# Recognizing an anti-sigma factor antagonist with a helical minibinder

A phenylalanine offers its aromatic ring from a helix of the target, an anti-sigma factor antagonist from Gammaproteobacteria. Around it lies a largely helical site that mixes aliphatic side chains with arginines and a lysine. The binder was a 90-residue miniprotein. All structures and binding outcomes described here came from computation, and none was measured.

Target sequence: MSMKEHSLNGFKAISLAGDFDAHTVEQTRTEFANLVEADSENLVFDMADVTFIDSSGIGALVFLFKRLSVEKRTMCLVGLSGQPARLISLLRIDQVIETHDSMSHFLKQSDKQFTQPATVGS

Starting design: MTKEEKIEESEAFRIAQLIKLLQIYERYKKNGKISPKLAKALEKIFNKIYKIQLKSLKNPEFYYSEEEIKELEELFKEAEKILEKAEKKQ

Computed backbone of the complex, before any changes:
């Protein structure tokens, strides 16, 4: 599994790809901890390239969501499809963790009011 | 080795149990192997499990209380018994 980070309009976007299972959870444990401890932004997980998730992957996302909630930070999932979408819906996790069809759908809903450039000169 | 890692693993285990039971139930519904009476009883159990899970997700608390863990274990056992009855064809 690969994991990439980008800052977007006041959010940190995390792109995941491949299988998200017990092995992957172990590989990304330090990176997930840093998202909580070394960052203060709300998170968006792009799941468009995630082809499989199991209970370990779901547990890691739920646990991260809870840790962020303690800090009044939010987390959402975008681009869920196939098996991952079916499991998230089956477990009713999408009733609490916000989901969107894609990153572009999320960005459209995030309102463009944040895109005004700063006018400060130096 | 951390308490957080043990809590995370325990949650993953309960999620795995729930997935297993829900997938068996979906299969039985598709195949017509569960009576409407047993299906309704099982759905009540799943709704109680969902309620505990969703409450935990909405709370800033990190983990389930000892009472919630015991309740979840009892609900899982009840769901398993109903699925066993459905498997034996009434």
């Amino acid at each position: 599994m690969s994991m990439k980070e980008h800052s977007l309009n006041g959010f940190k976007a995390i792109s995941l790809a491949g299988d998200f299972d017990a092995h992957t959870v172990e590989q990304t444990r330090t990176e997930f901890a840093n998202l909580v401890e070394a960052d203060s932004e709300n998170l968006v997980f792009d799941m468009a390239d995630v082809t499989f998730i199991d209970s370990s992957g779901i547990g890691a996302l739920v646990f991260l969501f809870k840790r962020l909630s303690v800090e009044k930070r939010t987390m959402c999932l975008v681009g869920l499809s196939g098996q991952p979408a079916r499991l998230i819906s089956l477990l009713r996790i999408d009733q609490v963790i916000e989901t969107h069809d894609s990153m572009s759908h999320f960005l459209k809903q995030s309102d463009k009011q944040f895109t005004q450039p700063a006018t400060v000169g130096s | 080795m951390t308490k957080e890692e043990k809590i995370e693993e325990s949650e993953a285990f309960r999620i795995a149990q729930l997935i297993k039971l829900l997938q068996i139930y979906e299969r039985y519904k598709k195949n017509g192997k569960i009576s409407p009476k047993l299906a309704k009883a099982l759905e009540k159990i799943f709704n109680k499990i969902y309620k505990i899970q969703l409450k935990s997700l909405k709370n800033p608390e990190f983990y389930y209380s000892e009472e919630e863990i015991k309740e979840l274990e009892e609900l899982f056992k009840e769901a398993e018994k109903i699925l066993e009855k459905a498997e034996k064809k009434q």

At the start, the binder's first helix ran from target R29 and that phenylalanine, F63, to target L90 and L91. Its second helix met target V62, K66, R92 and V96, and the following loop returned to F63. Each round mutated the best design so far.

## Round 1: E5M/N47Y

E5M/N47Y was predicted to destabilize the complex severely. In the first helix, methionine still lay against target R29 but could not replace the glutamate's salt bridge. In the second, tyrosine gave up the asparagine's hydrogen bond to target R92 and found no lasting partner. Either missing polar link could have been responsible, and the starting design was retained.

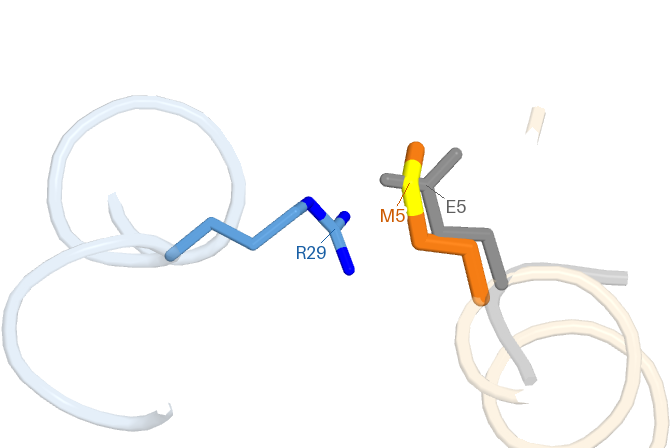
Binder E5M beside target R29, with the old side chain in gray, the new one in orange and the target's residues in blue. Dashes in these pictures mark polar contacts in a single prediction; the text follows the consensus of the predictions, so the two can differ.

## Round 2: Q23L/F62L

Q23L/F62L was predicted to be neutral. Leucine at binder position 23 turned a marginal approach into packing against target L90. In the loop, the smaller L62 lost the phenylalanine's contacts with target F63, K66 and R67. The two effects may have cancelled, and neither mutation was kept.

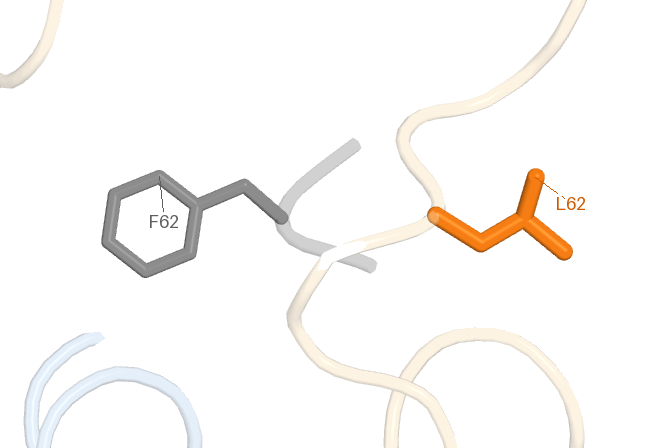
F62L, with the old binder superimposed on the new pose and no target residue near enough to draw.

## Round 3: E5W/L57E

E5W/L57E brought a large predicted loss. The complex could not be modelled with confidence, so the new contacts were unknown. Tryptophan removed the charge that had paired with target R29, while glutamate put a carboxylate where binder L57 had met target V62 and V96. Both changes were plausible liabilities, and both were discarded.

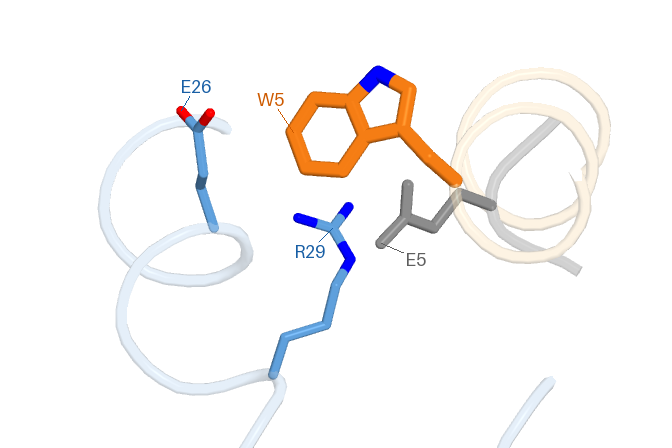
Binder E5W with target E26 and R29.

## Round 4: E8L/Y50N

E8L/Y50N was predicted to be damaging and was dropped. Binder L8 traded a salt bridge with target R29 for contact with G59, while staying against F63. In the second helix, the short N50 still reached target R92, but lost the tyrosine's packing against L91 and its hydrogen bond to the L90 backbone. A new salt bridge from binder E26 to target R86 apparently did not compensate.

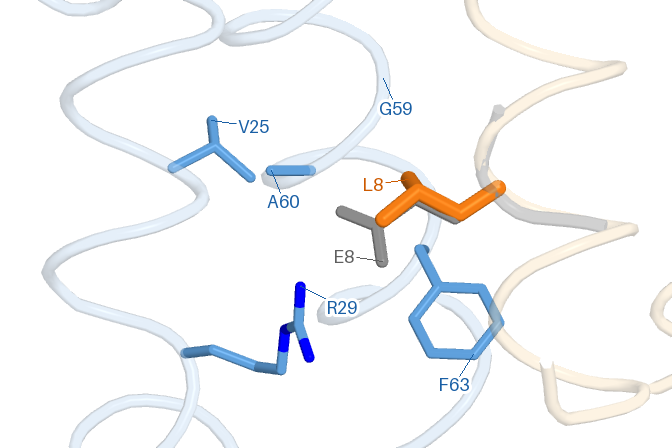
Binder E8L among target V25, R29, G59, A60 and F63.

## Round 5: L22F/L57I

The predicted loss from L22F/L57I was large. Binder F22 met target L90 as leucine had, and I57 kept target V62 and V96 while adding F65. These contacts did not explain the result, although a bulky ring or a β-branched side chain may have fitted less comfortably. Both leucines stayed.

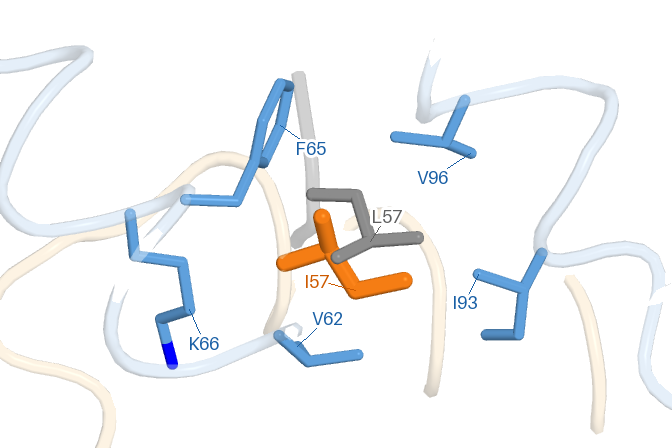
Binder L57I with target V62, F65, K66, I93 and V96.

## Round 6: I15V/K58Q

I15V/K58Q was predicted to destabilize the complex and was set aside. Valine, one carbon smaller, preserved the first helix's contacts with target S55 and I58. Glutamine lost the contact that binder K58 had made with target V96. Lysine's long hydrocarbon stem can cover a nonpolar surface, so its removal was a possible cause.

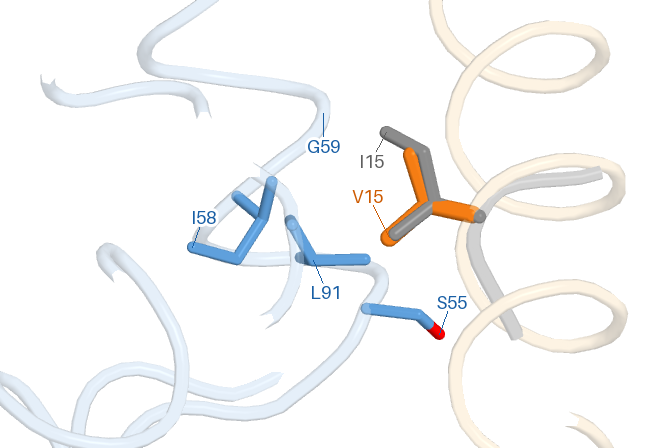
Binder I15V near target S55, I58, G59 and L91.

## Round 7: L22I/E61A

L22I/E61A also gave a predicted loss. Binder I22 still rested against target L90, and alanine in the loop removed only a glancing contact with target K66. Altered shape at position 22 or the loss of a negative charge near the lysine might have mattered, but the contacts offered little explanation. The starting design remained in place.

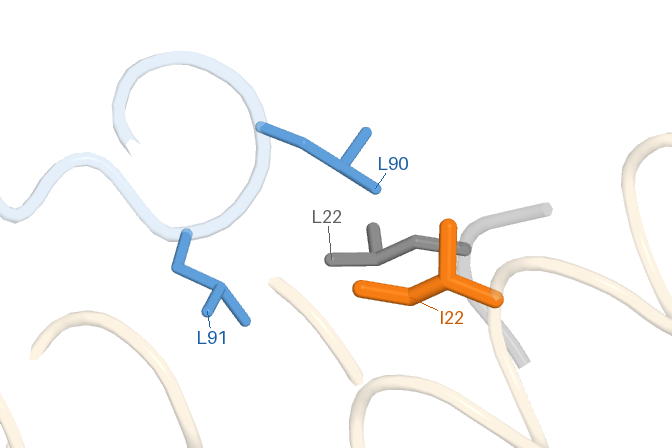
Binder L22I beside target L90 and L91.

## Round 8: S56N/F62L

S56N/F62L was predicted to stabilize the complex. Asparagine in the second helix kept the serine's hydrogen bond to target K66, and this time binder L62 lay against target F63 and R67. Binder L57 gained target F65 and K66, and binder E8 gained A60, suggesting closer seating overall. F62L had brought no gain alongside Q23L, which hinted at a role for N56 without isolating it. Both mutations were carried forward.

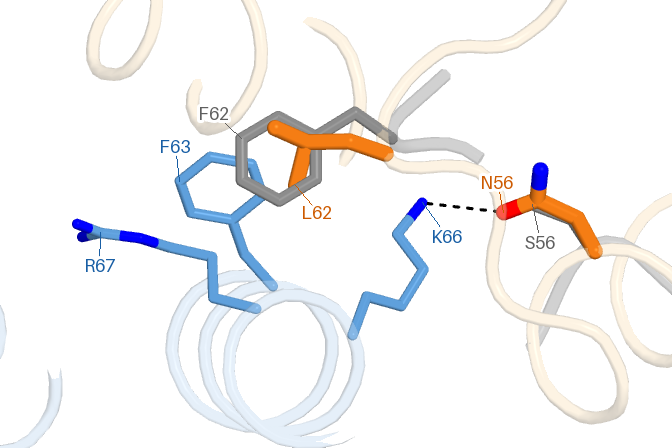
Binder S56N and F62L with target F63, K66 and R67.

## Round 9: E4K/P60F

E4K/P60F was predicted to be damaging. Binder E4 had formed a salt bridge with target R67, though it also lay near the like-charged target E37. Lysine kept the contact with target F63 but brought a positive charge close to R67. That repulsion may have outweighed the new packing of the loop's F60 against target F65 and S69. Neither change was adopted.

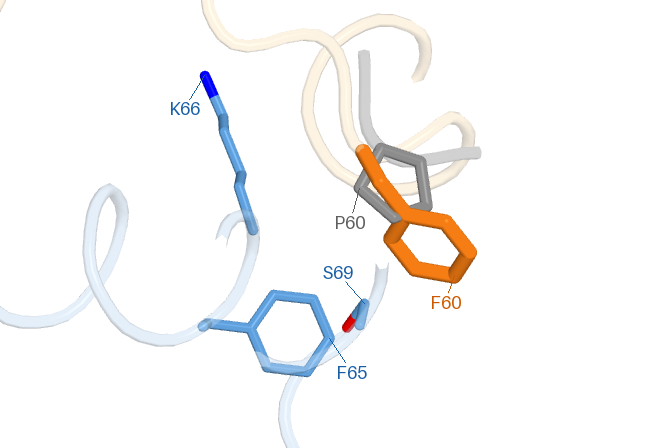
Binder P60F with target F65, K66 and S69.

## Round 10: I19L/Y50K

A predicted loss followed I19L/Y50K, and the pair was rejected. Binder L19 held target L87 and L91 but no longer reached S55. Binder K50 preserved the hydrogen bond to the target L90 backbone, yet lost L91 and placed its charge near R92. As in round 4, replacing the tyrosine removed a contact with target L91, suggesting that its ring mattered as well as its hydrogen bond.

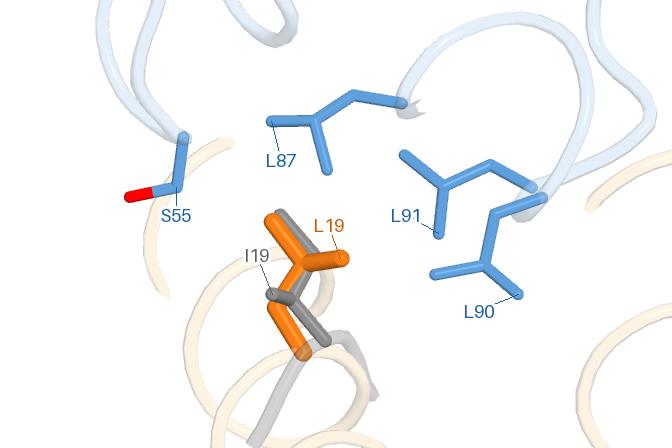
Binder I19L among target S55, L87, L90 and L91.

## Round 11: N56D/Y64W

N56D/Y64W was predicted to be tolerated, without advantage. Aspartate converted the hydrogen bond with target K66 into a salt bridge, and the loop's W64 merely grazed that lysine. Binder L62 exchanged target F63 for V70. Exposed ion pairs often yield little because water already solvates both partners well. The best design so far was unchanged.

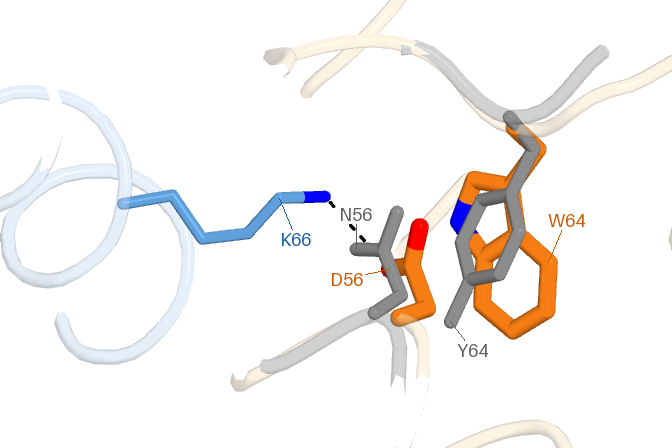
Binder N56D and Y64W with target K66.

## Round 12: E8I/L22W

E8I/L22W was predicted to be severely damaging. Binder I8 retained target A60 and F63 but lost the salt bridge to R29, while W22 remained against target L90. Every replacement of binder L22 had accompanied a loss despite keeping that contact, hinting at a requirement for leucine's shape. Isoleucine's poorer fit to a helix could also have contributed. Both mutations were discarded.

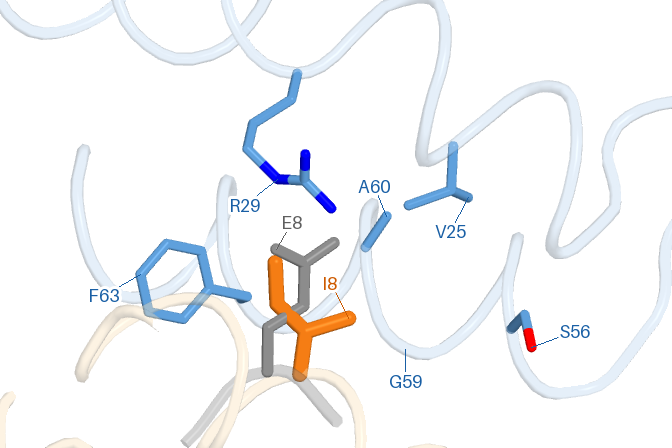
Binder E8I among target V25, R29, S56, G59, A60 and F63.

## Round 13: I15M/L62E

I15M/L62E was predicted to destabilize the complex and was not kept. Binder M15 added target L91 to the existing contacts with S55 and I58. In the loop, glutamate abandoned target F63 and R67 and only brushed K66. The nearby positive charges apparently could not make a carboxylate a good substitute for nonpolar packing, though the methionine's share was unknown.

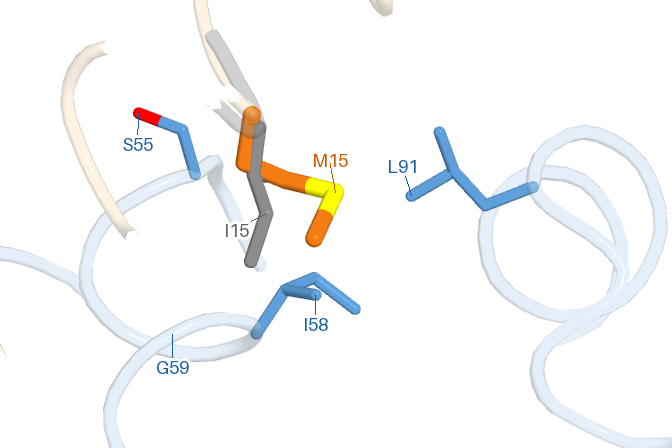
Binder I15M with target S55, I58, G59 and L91.

## Round 14: E8M/K58R

E8M/K58R left predicted stability essentially unchanged and was not adopted. Methionine maintained contact with target A60 and F63 without the salt bridge to R29, so that bridge seemed dispensable. Arginine, long-stemmed like lysine, preserved the contact with target V96 that glutamine had lost.

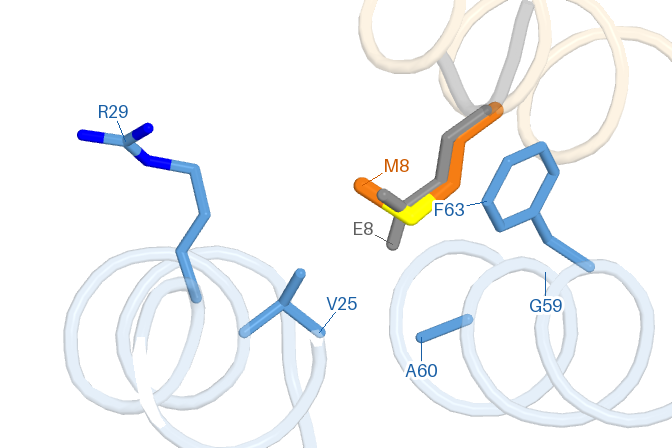
Binder E8M among target V25, R29, G59, A60 and F63.

## Round 15: E26V/L54E

E26V/L54E produced a large predicted loss. Binder position 26 touched the target only lightly before and after. Binder L54, however, had lain against target R92 and V96, and glutamate held neither. Binder L57 also lost target F65, and L62 lost F63. A charge on the second helix's nonpolar face probably disturbed the wider interface, and the pair was dropped.

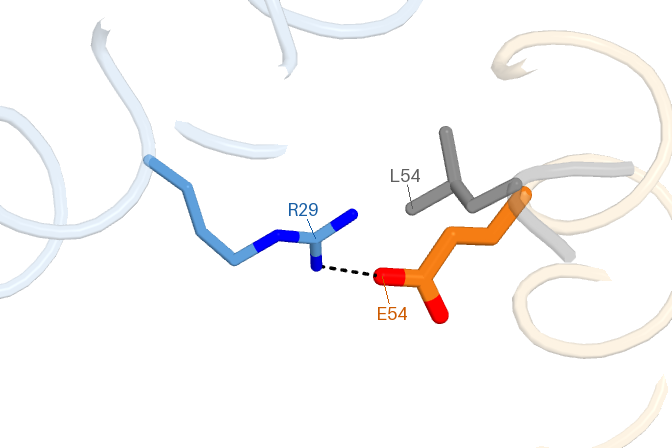
Binder L54E and target R29, with the old binder superimposed on the new pose.

## Round 16: I15V/L18F

I15V/L18F was predicted to be tolerated but offered no gain, so it was not retained. Binder V15 again kept target S55 and I58, while F18 made weaker contact with target L91 than leucine had. Valine's presence in a neutral pair made K58Q the likelier source of the loss in round 6.

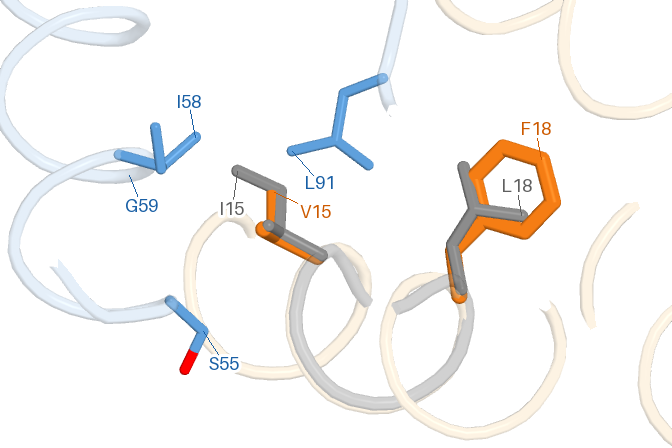
Binder I15V and L18F with target S55, I58, G59 and L91.

## Round 17: E8Q/P60G

E8Q/P60G was predicted to be advantageous. Glutamine kept target A60 and F63 while giving up the salt bridge to R29. Glycine, like proline, only skimmed target K66, S69 and V70. Elsewhere, binder L57 reached target I97, and binder E61 gained a backbone hydrogen bond with K66. A more flexible loop may have settled better, but the mutations were not tested separately. Both joined the best design so far.

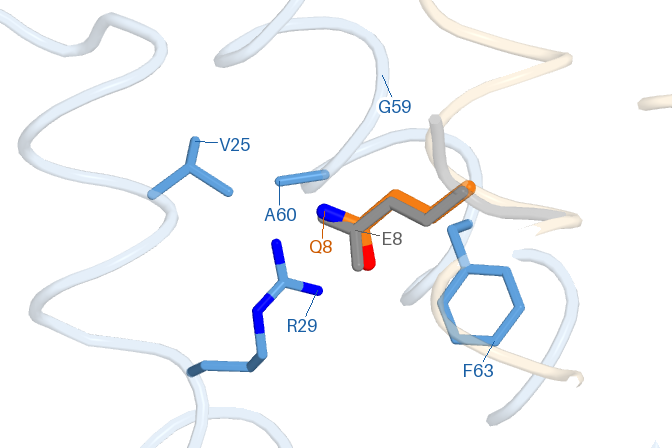
Binder E8Q among target V25, R29, G59, A60 and F63.

## Round 18: L18A/L54H

L18A/L54H was predicted to destabilize the complex greatly and was rejected. Alanine was too short to reach target L91. Histidine replaced the leucine's packing against target R92 and V96 with faint contacts at Q95 and V96, and binder L57 lost target V62 and I97. Both helices thus surrendered nonpolar contact, the probable cause.

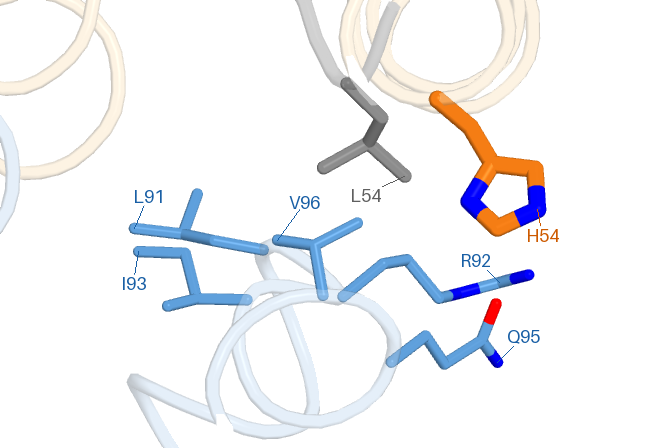
Binder L54H with target L91, R92, I93, Q95 and V96.

## Round 19: E4L/I15L

E4L/I15L made no appreciable predicted difference and was not kept. Binder L4 stayed against target F63 without the salt bridge to R67, and L15 kept target I58 while exchanging S55 for L91. Compared with round 9, this suggested that losing the charge at position 4 was easier to accommodate than reversing it.

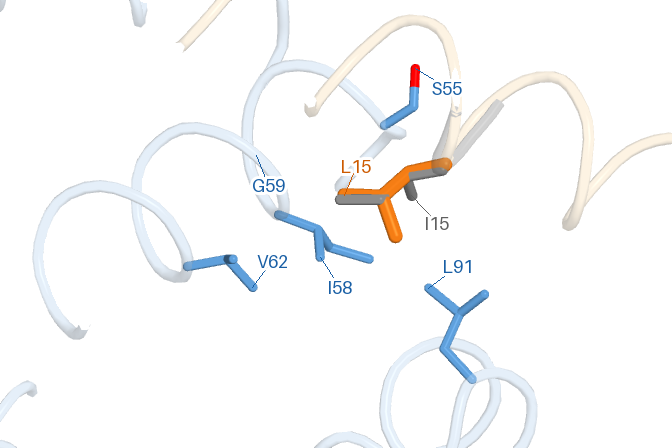
Binder I15L with target S55, I58, G59, V62 and L91.

## The resulting design

The best design overall came from round 17 and carried E8Q/S56N/P60G/F62L. It was a predicted gain over the start, with a confidently modelled interface.

Final design: MTKEEKIQESEAFRIAQLIKLLQIYERYKKNGKISPKLAKALEKIFNKIYKIQLKNLKNGELYYSEEEIKELEELFKEAEKILEKAEKKQ

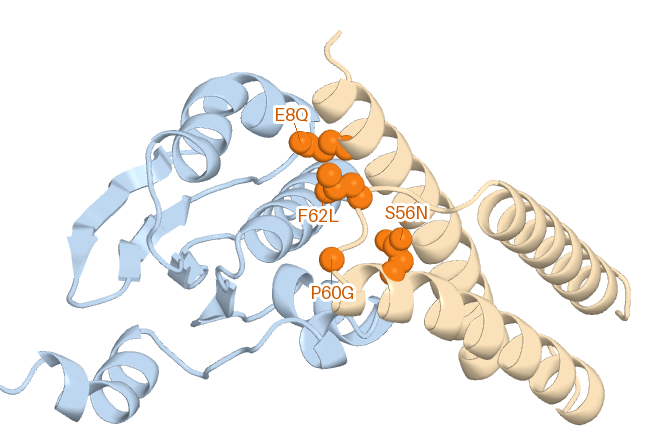
The final complex, with the target in pale blue, the binder in pale orange and the side chains that differ from the start as orange spheres.

## What this target wants from a binder

Because mutations came in pairs, preferences at single positions remained inferences. The predictions favored a continuous nonpolar face: binder L54 against target R92 and V96, L57 among target V62, F65, K66, V96 and I97, and L22 against target L90. Every replacement of these leucines accompanied a loss. Target L87 and L91 were well served by binder I19, with a sizeable hydrophobe at position 18 beside L91. Binder Y50 supplied both a ring against target L91 and a hydrogen bond to the L90 backbone.

Around target F63, the predictions favored an uncharged, nonpolar side chain at binder position 62 and accepted glutamate, glutamine or methionine at position 8. Position 15 accommodated isoleucine, valine or leucine, and glycine suited the loop at position 60.

At the basic rim, the favored design paired binder E5 with target R29, N47 with target R92, and E11 and N56 with target K66, while a long stem at binder position 58 covered target V96. The changes the predictions argued against were charged or polar groups at binder positions 54 and 57, aromatic bulk at 22, removal of the acid at 5, and positive charges facing target R67 or R92.